Engineer: What is the target?

Analyst: It is the nucleoid-associated protein HOP22_04425 from Nitrospiraceae, or possibly one domain of it. The site spans methionine-rich helical surfaces and a loop at the C-terminus.

Engineer: The target sequence is MKNPLGNMGNILKQAQAMQTKMAKVQEQASTKTATGTAGGGSVRVTANGAMEIVSIVIDPEVVKSGDVEMVQDLVMVASNDALKRAREVMAEEMKSVTGGMNVPGLL

The starting design, a 66-residue minibinder, is SDLEDAKEYVRMQGEKEGLEDVAKRAVEKIDKKEEALKEAGMTDNQLANAALYYYFTLAWEARLSQ

Folding the sequences together gives this model.
Amino acid sequence: MKNPLGNMGNILKQAQAMQTKMAKVQEQASTKTATGTAGGGSVRVTANGAMEIVSIVIDPEVVKSGDVEMVQDLVMVASNDALKRAREVMAEEMKSVTGGMNVPGLL
Amino acid sequence: SDLEDAKEYVRMQGEKEGLEDVAKRAVEKIDKKEEALKEAGMTDNQLANAALYYYFTLAWEARLSQ
């Protein structure tokens, strides 16, 4: 028989603690970054955990080629890579919510 | 049990937040794995926390896709 004094209140407290930890991770999302690249590193893009692009760095030699479509393609590829990696960084930060408990089927 | 309480919490929270299908997915995932996880040594409270964690993770991911 479950202890009626603690069972529902226990889960509510655990859920609230988990929500608070997740809110902190979300609040600090803009401080976590990841870098994506394209063209062998000739274009580098940095994104943050809030899914914002915070910088784009392009090798001037690529720009000097005059091939605008190539530059556009490289920026697009690097940007998508950066955003993917930023999502991965945030997913890793979210693991801290359980204190590192291994939950089969979620990873 | 802690697990049943957590499932009920997840259902109620999903309804409040307009995430009923996310809550359903989280409960179904735990339902499918409950016996195996208990045999692997997870306690009732650990299963409850897994259910909560799974819901909050899916809910967070749903909001990122907006």
């Amino acid at each position: 028989m479950k202890n009626p004094l603690g069972n529902m209140g226990n889960i509510l407290k655990q859920a609230q603690a988990m929500q608070t930890k997740m809110a902190k991770v979300q609040e600090q999302a803009s401080t976590k970054t990841a870098t994506g690249t394209a063209g062998g590193g000739s274009v580098r893009v940095t994104a943050n955990g809030a899914m914002e692009i915070v910088s784009i760095v392009i090798d001037p030699e690529v720009v000097k080629s005059g091939d605008v479509e190539m530059v556009q393609d490289l920026v697009m590829v690097a940007s998508n890579d950066a955003l993917k990696r930023a999502r991965e960084v945030m997913a890793e930060e979210m693991k801290s919510v359980t204190g590192g408990m291994n939950v089969p089927g979620l990873l | 049990s802690d697990l049943e309480d957590a499932k009920e919490y997840v259902r109620m929270q999903g309804e409040k937040e307009g995430l009923e299908d996310v809550a359903k997915r989280a409960v179904e995932k735990i339902d499918k794995k409950e016996e195996a996880l208990k045999e692997a040594g997870m306690t009732d409270n650990q299963l409850a926390n897994a259910a909560l964690y799974y819901y909050f993770t899916l809910a967070w991911e749903a909001r990122l896709s907006q």

How should I read the results of mutating this binder?

Analyst: All structures and binding effects here are model predictions, and experiments might show otherwise. Each variant is compared with the template, the best design so far.

Engineer: What does Asp5Gln do, in the binder's first helix?

Analyst: It is predicted to be tolerated, with no gain. Glutamine lies against the target's Met8 and Ile11 just as aspartate does, so removing the charge changes little here. The template stays.

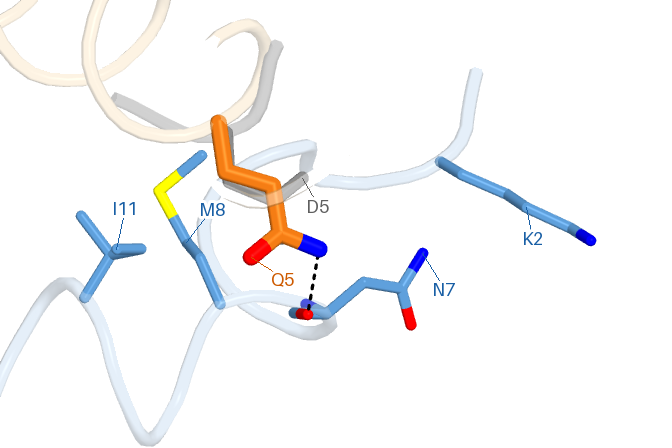
Asp5Gln near the target's Asn7, Met8 and Ile11, with the old side chain gray, the new one orange and target residues blue. Each close-up shows one of several predicted models, with close polar atoms joined by dashes; the text follows the consensus of the predictions, so the two can differ.

Engineer: And Asn49Gln, in the third helix?

Analyst: This is also predicted to be tolerated, and the template is unchanged. The longer amide gives up a hydrogen bond to the target's Gln14 and reaches its Met101, perhaps an even trade.

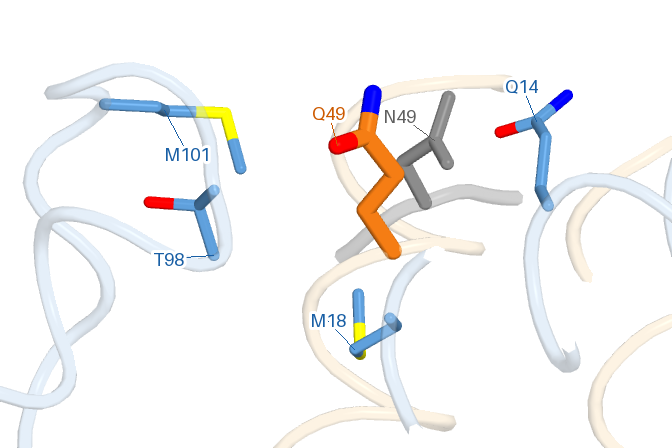
Asn49Gln with the target's Gln14, Met18, Thr98 and Met101.

Engineer: What about Thr57Phe, further along that helix?

Analyst: Thr57Phe is predicted to be advantageous and enters the template. Threonine only grazes the target's Met22, whereas the ring reaches its Ala91, Met94 and Leu107, probably filling a hydrophobic space. The binder's Tyr53 also gains contact with the target's Lys95 and Leu107.

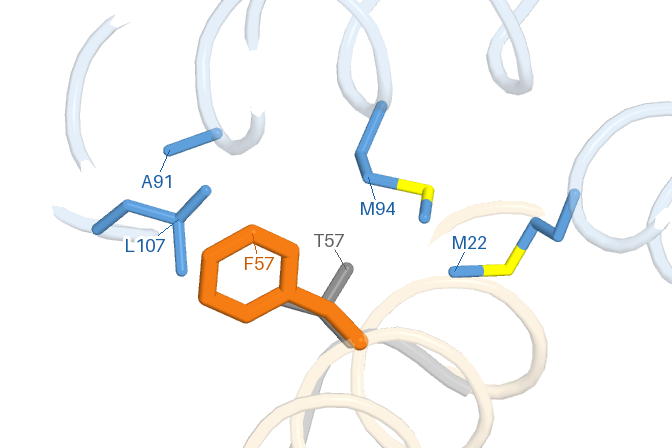
Thr57Phe among the target's Met22, Ala91, Met94 and Leu107.

Engineer: How does Ala6Leu fare in the first helix?

Analyst: It is predicted to be damaging and is dropped. Alanine rests on the target's Ile11, but leucine only skims Ile11, Leu12 and Ala15. The binder's Asp5 loses its contacts and its Asn49 stops hydrogen bonding to the target's Gln14. New bonds form to the target's Gln19, suggesting a less favorable seating.

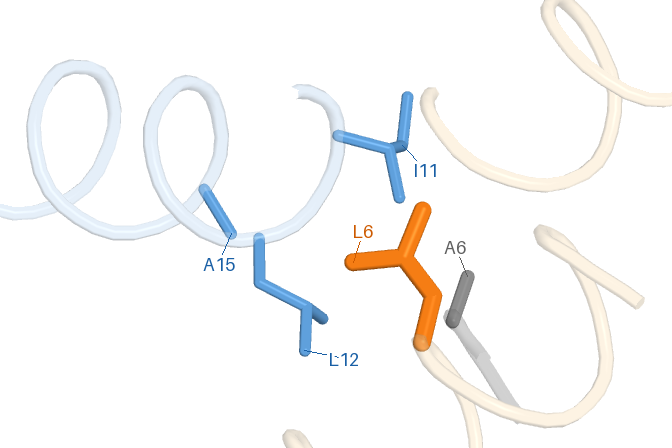
Ala6Leu beside the target's Ile11, Leu12 and Ala15.

Engineer: And Ala6Tyr?

Analyst: Tyrosine is predicted to be tolerated, leaving the template as it is. It keeps contact with the target's Ile11 and hydrogen bonds to its Gln14, which may offset contacts lost by the binder's Asp2 and Asp5. Bulk alone therefore seems not to explain the leucine result.

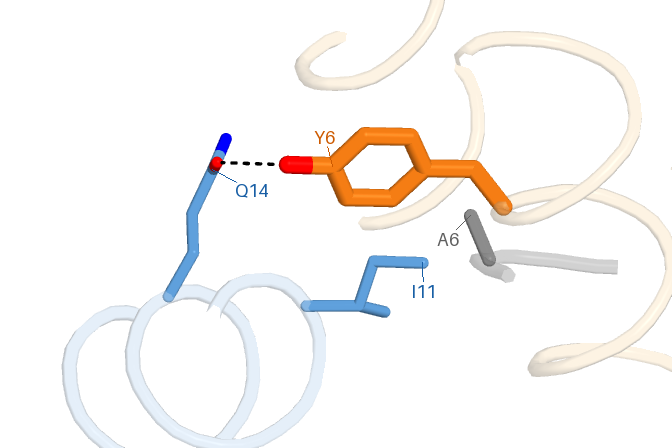
Ala6Tyr with the target's Ile11 and Gln14.

Engineer: What happens with Asn49Trp?

Analyst: The mutation is predicted to be damaging, so asparagine stays. Tryptophan touches the target's Ile11, Gln14 and Met18, but loses the hydrogen bond to Gln14. Glutamine loses that bond without penalty, so the large, mostly nonpolar ring is the likelier problem.

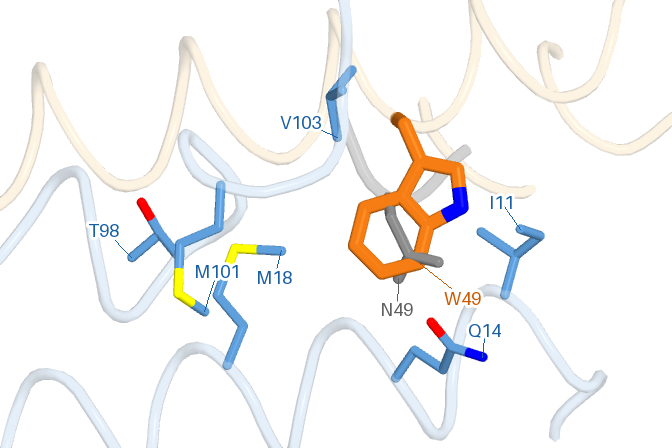
Asn49Trp near the target's Ile11, Gln14, Met18 and Met101.

Engineer: What about Phe56Thr, in the third helix?

Analyst: It is predicted to be damaging and is not kept. Phenylalanine spreads across the target's Ala15, Met18, Gln19 and Met22. Threonine retains only Met22, and is probably too short to cover this helical face.

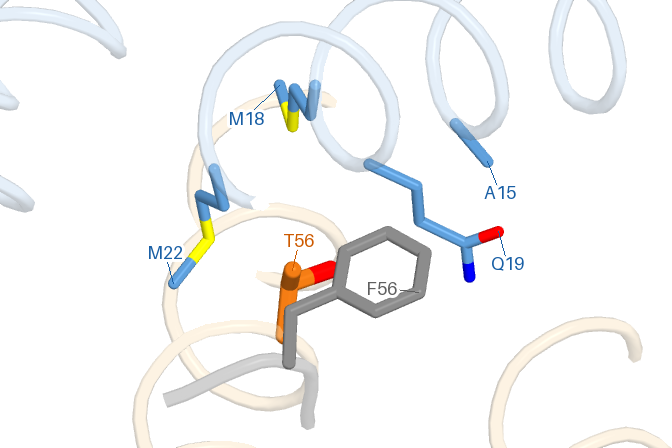
Phe56Thr facing the target's Ala15, Met18, Gln19 and Met22.

Engineer: And Phe56Arg?

Analyst: Arginine is predicted to be tolerated, though phenylalanine remains in the template. It loses the target's Ala15 and Met18, but lies along Gln19 and Met22 and hydrogen bonds to Gln19. A long chain with a polar tip can apparently compensate for the ring.

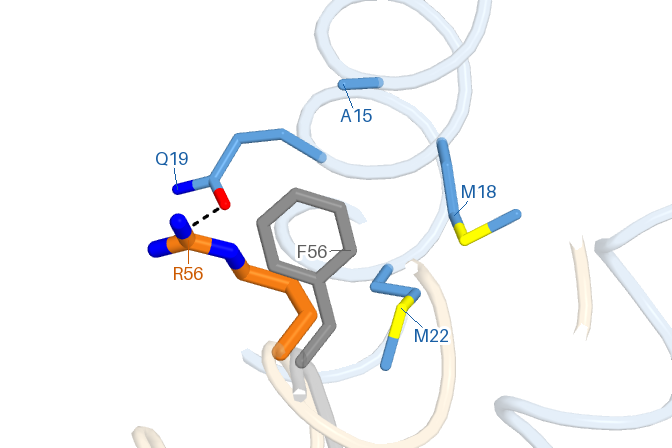
Phe56Arg with the target's Ala15, Met18, Gln19 and Met22.

Engineer: What does Asp5Gln do now that the template carries Phe57?

Analyst: Here it is predicted to be advantageous, and it joins the template. Glutamine keeps the target's Ile11, reaches its Asn7 and hydrogen bonds to its Met8 backbone, which aspartate does not. The binder's Tyr53 also gains a hydrogen bond to the target's Ala91 backbone. The benefit seems to depend on context, though the contacts don't show how Phe57 enables it.

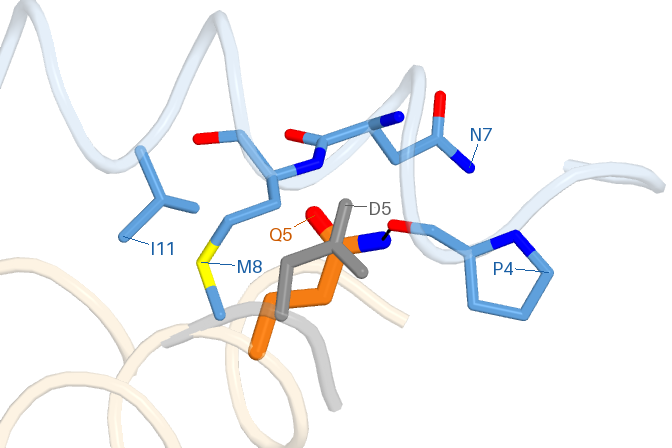
Asp5Gln near the target's Pro4, Asn7, Met8 and Ile11.

Engineer: How about Phe56Leu?

Analyst: Leucine is predicted to be damaging and is set aside. It still meets the target's Met18, Gln19 and Met22, but not Ala15, and the binder's Asn45 loses its hydrogen bond to the target's Gln14. Leucine offers neither the ring's breadth nor arginine's polar tip, which may explain the result.

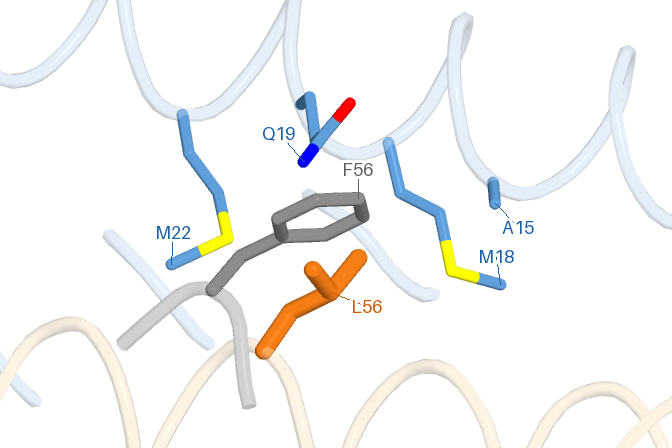
Phe56Leu opposite the target's Ala15, Met18, Gln19 and Met22.

Engineer: What comes of Met12Lys, in the first helix?

Analyst: It is predicted to be damaging, so methionine stays. Methionine only brushes the target's Met8, and lysine makes no lasting contact. Further away, the binder's Leu37 and Met42 lose the target's Val103. The effect may be indirect, since the local contacts explain little.

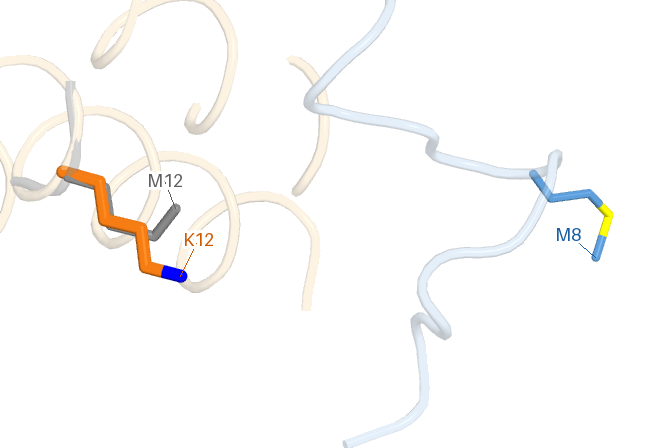
Met12Lys near the target's Met8.

Engineer: And Glu8Asp, one turn earlier?

Analyst: That mutation is predicted to be tolerated, without changing the template. The shorter acid loses contact with the target's Met8, but the binder's Gln5 now lies against that methionine, possibly compensating.

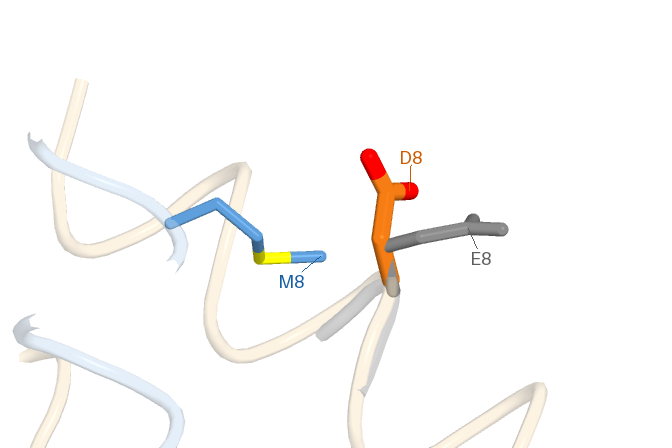
Glu8Asp beside the target's Met8.

Engineer: What does Tyr54Leu do in the third helix?

Analyst: It is predicted to be advantageous and is carried forward. Tyrosine touches the target's Leu106 and Leu107 and hydrogen bonds to the Leu106 backbone, while leucine keeps only a nonpolar contact with Leu106. The binder's Phe57 gains the target's Met90. A smaller neighbor may let that ring settle better, though the local losses leave the cause uncertain.

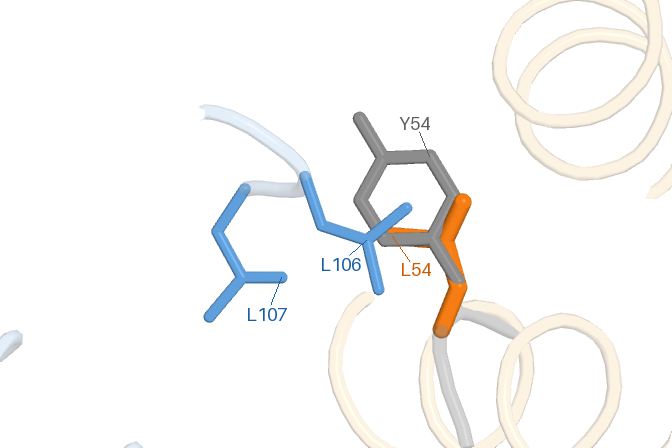
Tyr54Leu with the target's Leu106 and Leu107.

Engineer: What about Asn49Leu?

Analyst: Leucine here is predicted to be severely damaging and is discarded. Asparagine now lies against the target's Met18, whereas leucine meets its Gln14. The binder's Tyr53 loses its backbone hydrogen bond, and its Phe57 loses the target's Arg87 and Met90. With glutamine tolerated and tryptophan damaging, this position seems to prefer a polar amide.

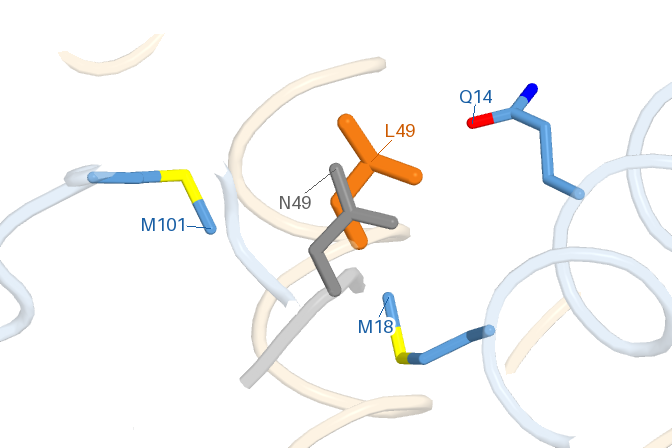
Asn49Leu near the target's Gln14, Met18 and Met101.

Engineer: And next door, Ala50Ile?

Analyst: It is predicted to be tolerated, and the template keeps alanine. Isoleucine turns glancing contacts with the target's Met101 and Leu106 into firmer ones, but the binder's Tyr53 loses the target's Met18. There appears to be room here, but no net reward for filling it.

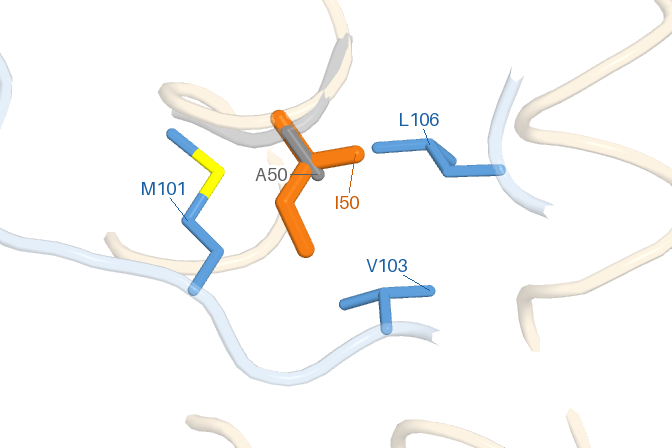
Ala50Ile with the target's Met101, Val103 and Leu106.

Engineer: What if the ring is reverted, with Phe57Thr?

Analyst: The reversion is predicted to be strongly damaging, so phenylalanine stays. The ring contacts the target's Arg87, Met90, Ala91, Met94 and Leu107, of which threonine keeps only Leu107. The binder's Tyr53 also loses its bond to the target's Ala91, suggesting that the ring supports its neighbors.

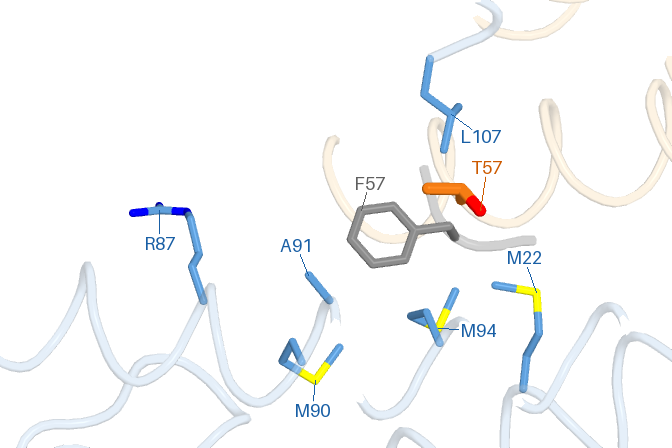
Phe57Thr among the target's Arg87, Met90, Ala91, Met94 and Leu107.

Engineer: How does Asp2Glu fare, near the N-terminus?

Analyst: It is predicted to be tolerated, with no change of template. Aspartate rests against the target's Ile11, while glutamate just grazes Ile11 and Gln14. This peripheral contact seems to matter little.

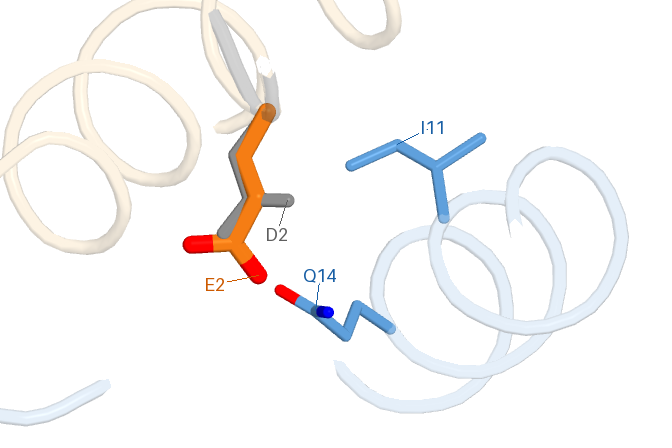
Asp2Glu near the target's Ile11 and Gln14.

Engineer: What about Tyr53Glu, in the middle of the third helix?

Analyst: It is predicted to be highly damaging and is not adopted. Tyrosine spans the target's Met18, Met22, Met94, Lys95 and Leu107 and hydrogen bonds to its Ala91 backbone. Glutamate meets only Met18 and Thr98. Losing the ring and placing a charge in largely nonpolar surroundings probably both contribute.

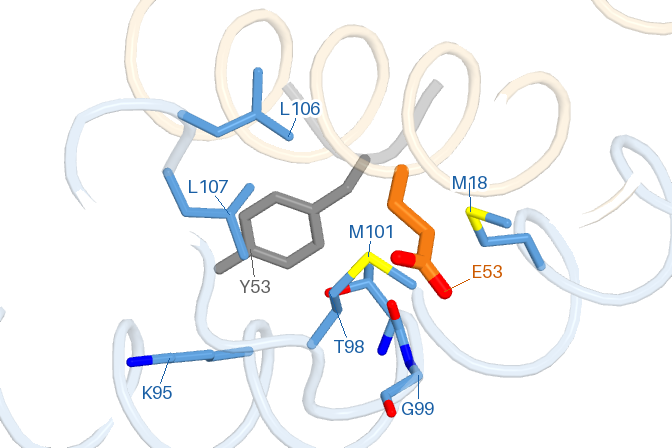
Tyr53Glu with the target's Met18, Lys95, Thr98 and Leu107.

Engineer: And Phe57Asn?

Analyst: Asparagine is predicted to be severely damaging, and the template stands. Like threonine, it retains only the target's Leu107, and the binder's Tyr53 again loses its backbone bond. Small polar side chains appear unable to fill this space.

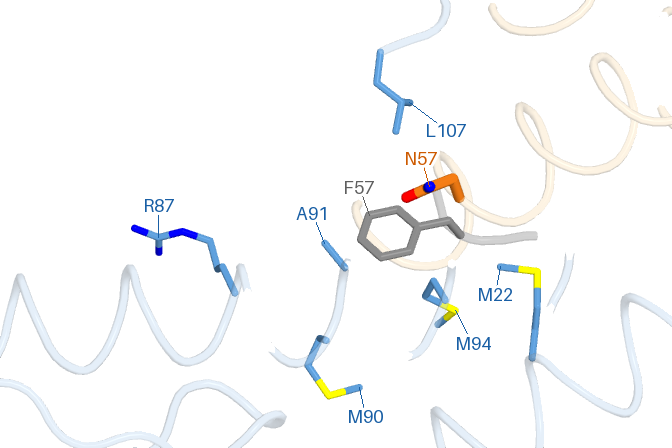
Phe57Asn among the target's Arg87, Met90, Ala91, Met94 and Leu107.

Engineer: Which design is best overall?

Analyst: The one carrying Asp5Gln, Tyr54Leu and Thr57Phe. It is predicted to be far better than the start, with a confidently modelled interface.

Its sequence is SDLEQAKEYVRMQGEKEGLEDVAKRAVEKIDKKEEALKEAGMTDNQLANAALYLYFFLAWEARLSQ

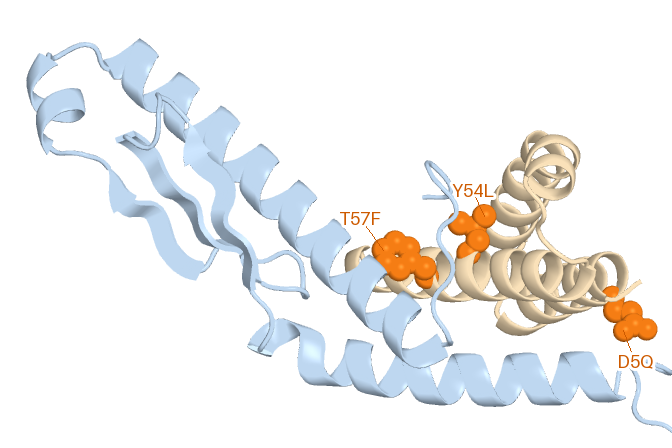
The final complex, with the target pale blue, the binder pale orange and the side chains of Gln5, Leu54 and Phe57 as orange spheres.

Engineer: So what does this target want from a binder?

Analyst: The predictions favor an aromatic face on the binder's third helix. Tyr53 bridges the target's Met18 and Met94 regions and bonds to its Ala91 backbone, Phe57 fills the space by the target's Met90, Met94 and Leu107, and Phe56 covers the target helix from Ala15 to Met22. Arginine is tolerated at 56. The binder's Trp60 and a salt bridge from its Glu61 to the target's Arg87 extend this face, though neither is tested by mutation.

Around that core, the predictions favor an amide at binder position 49, leucine over tyrosine at 54, methionine over lysine at 12 and, with Phe57 present, glutamine at 5. Positions 2, 8 and 50 accept the substitutions tried. They disfavor small polar residues at 57, glutamate at 53, threonine or leucine at 56, leucine or tryptophan at 49, and leucine at 6.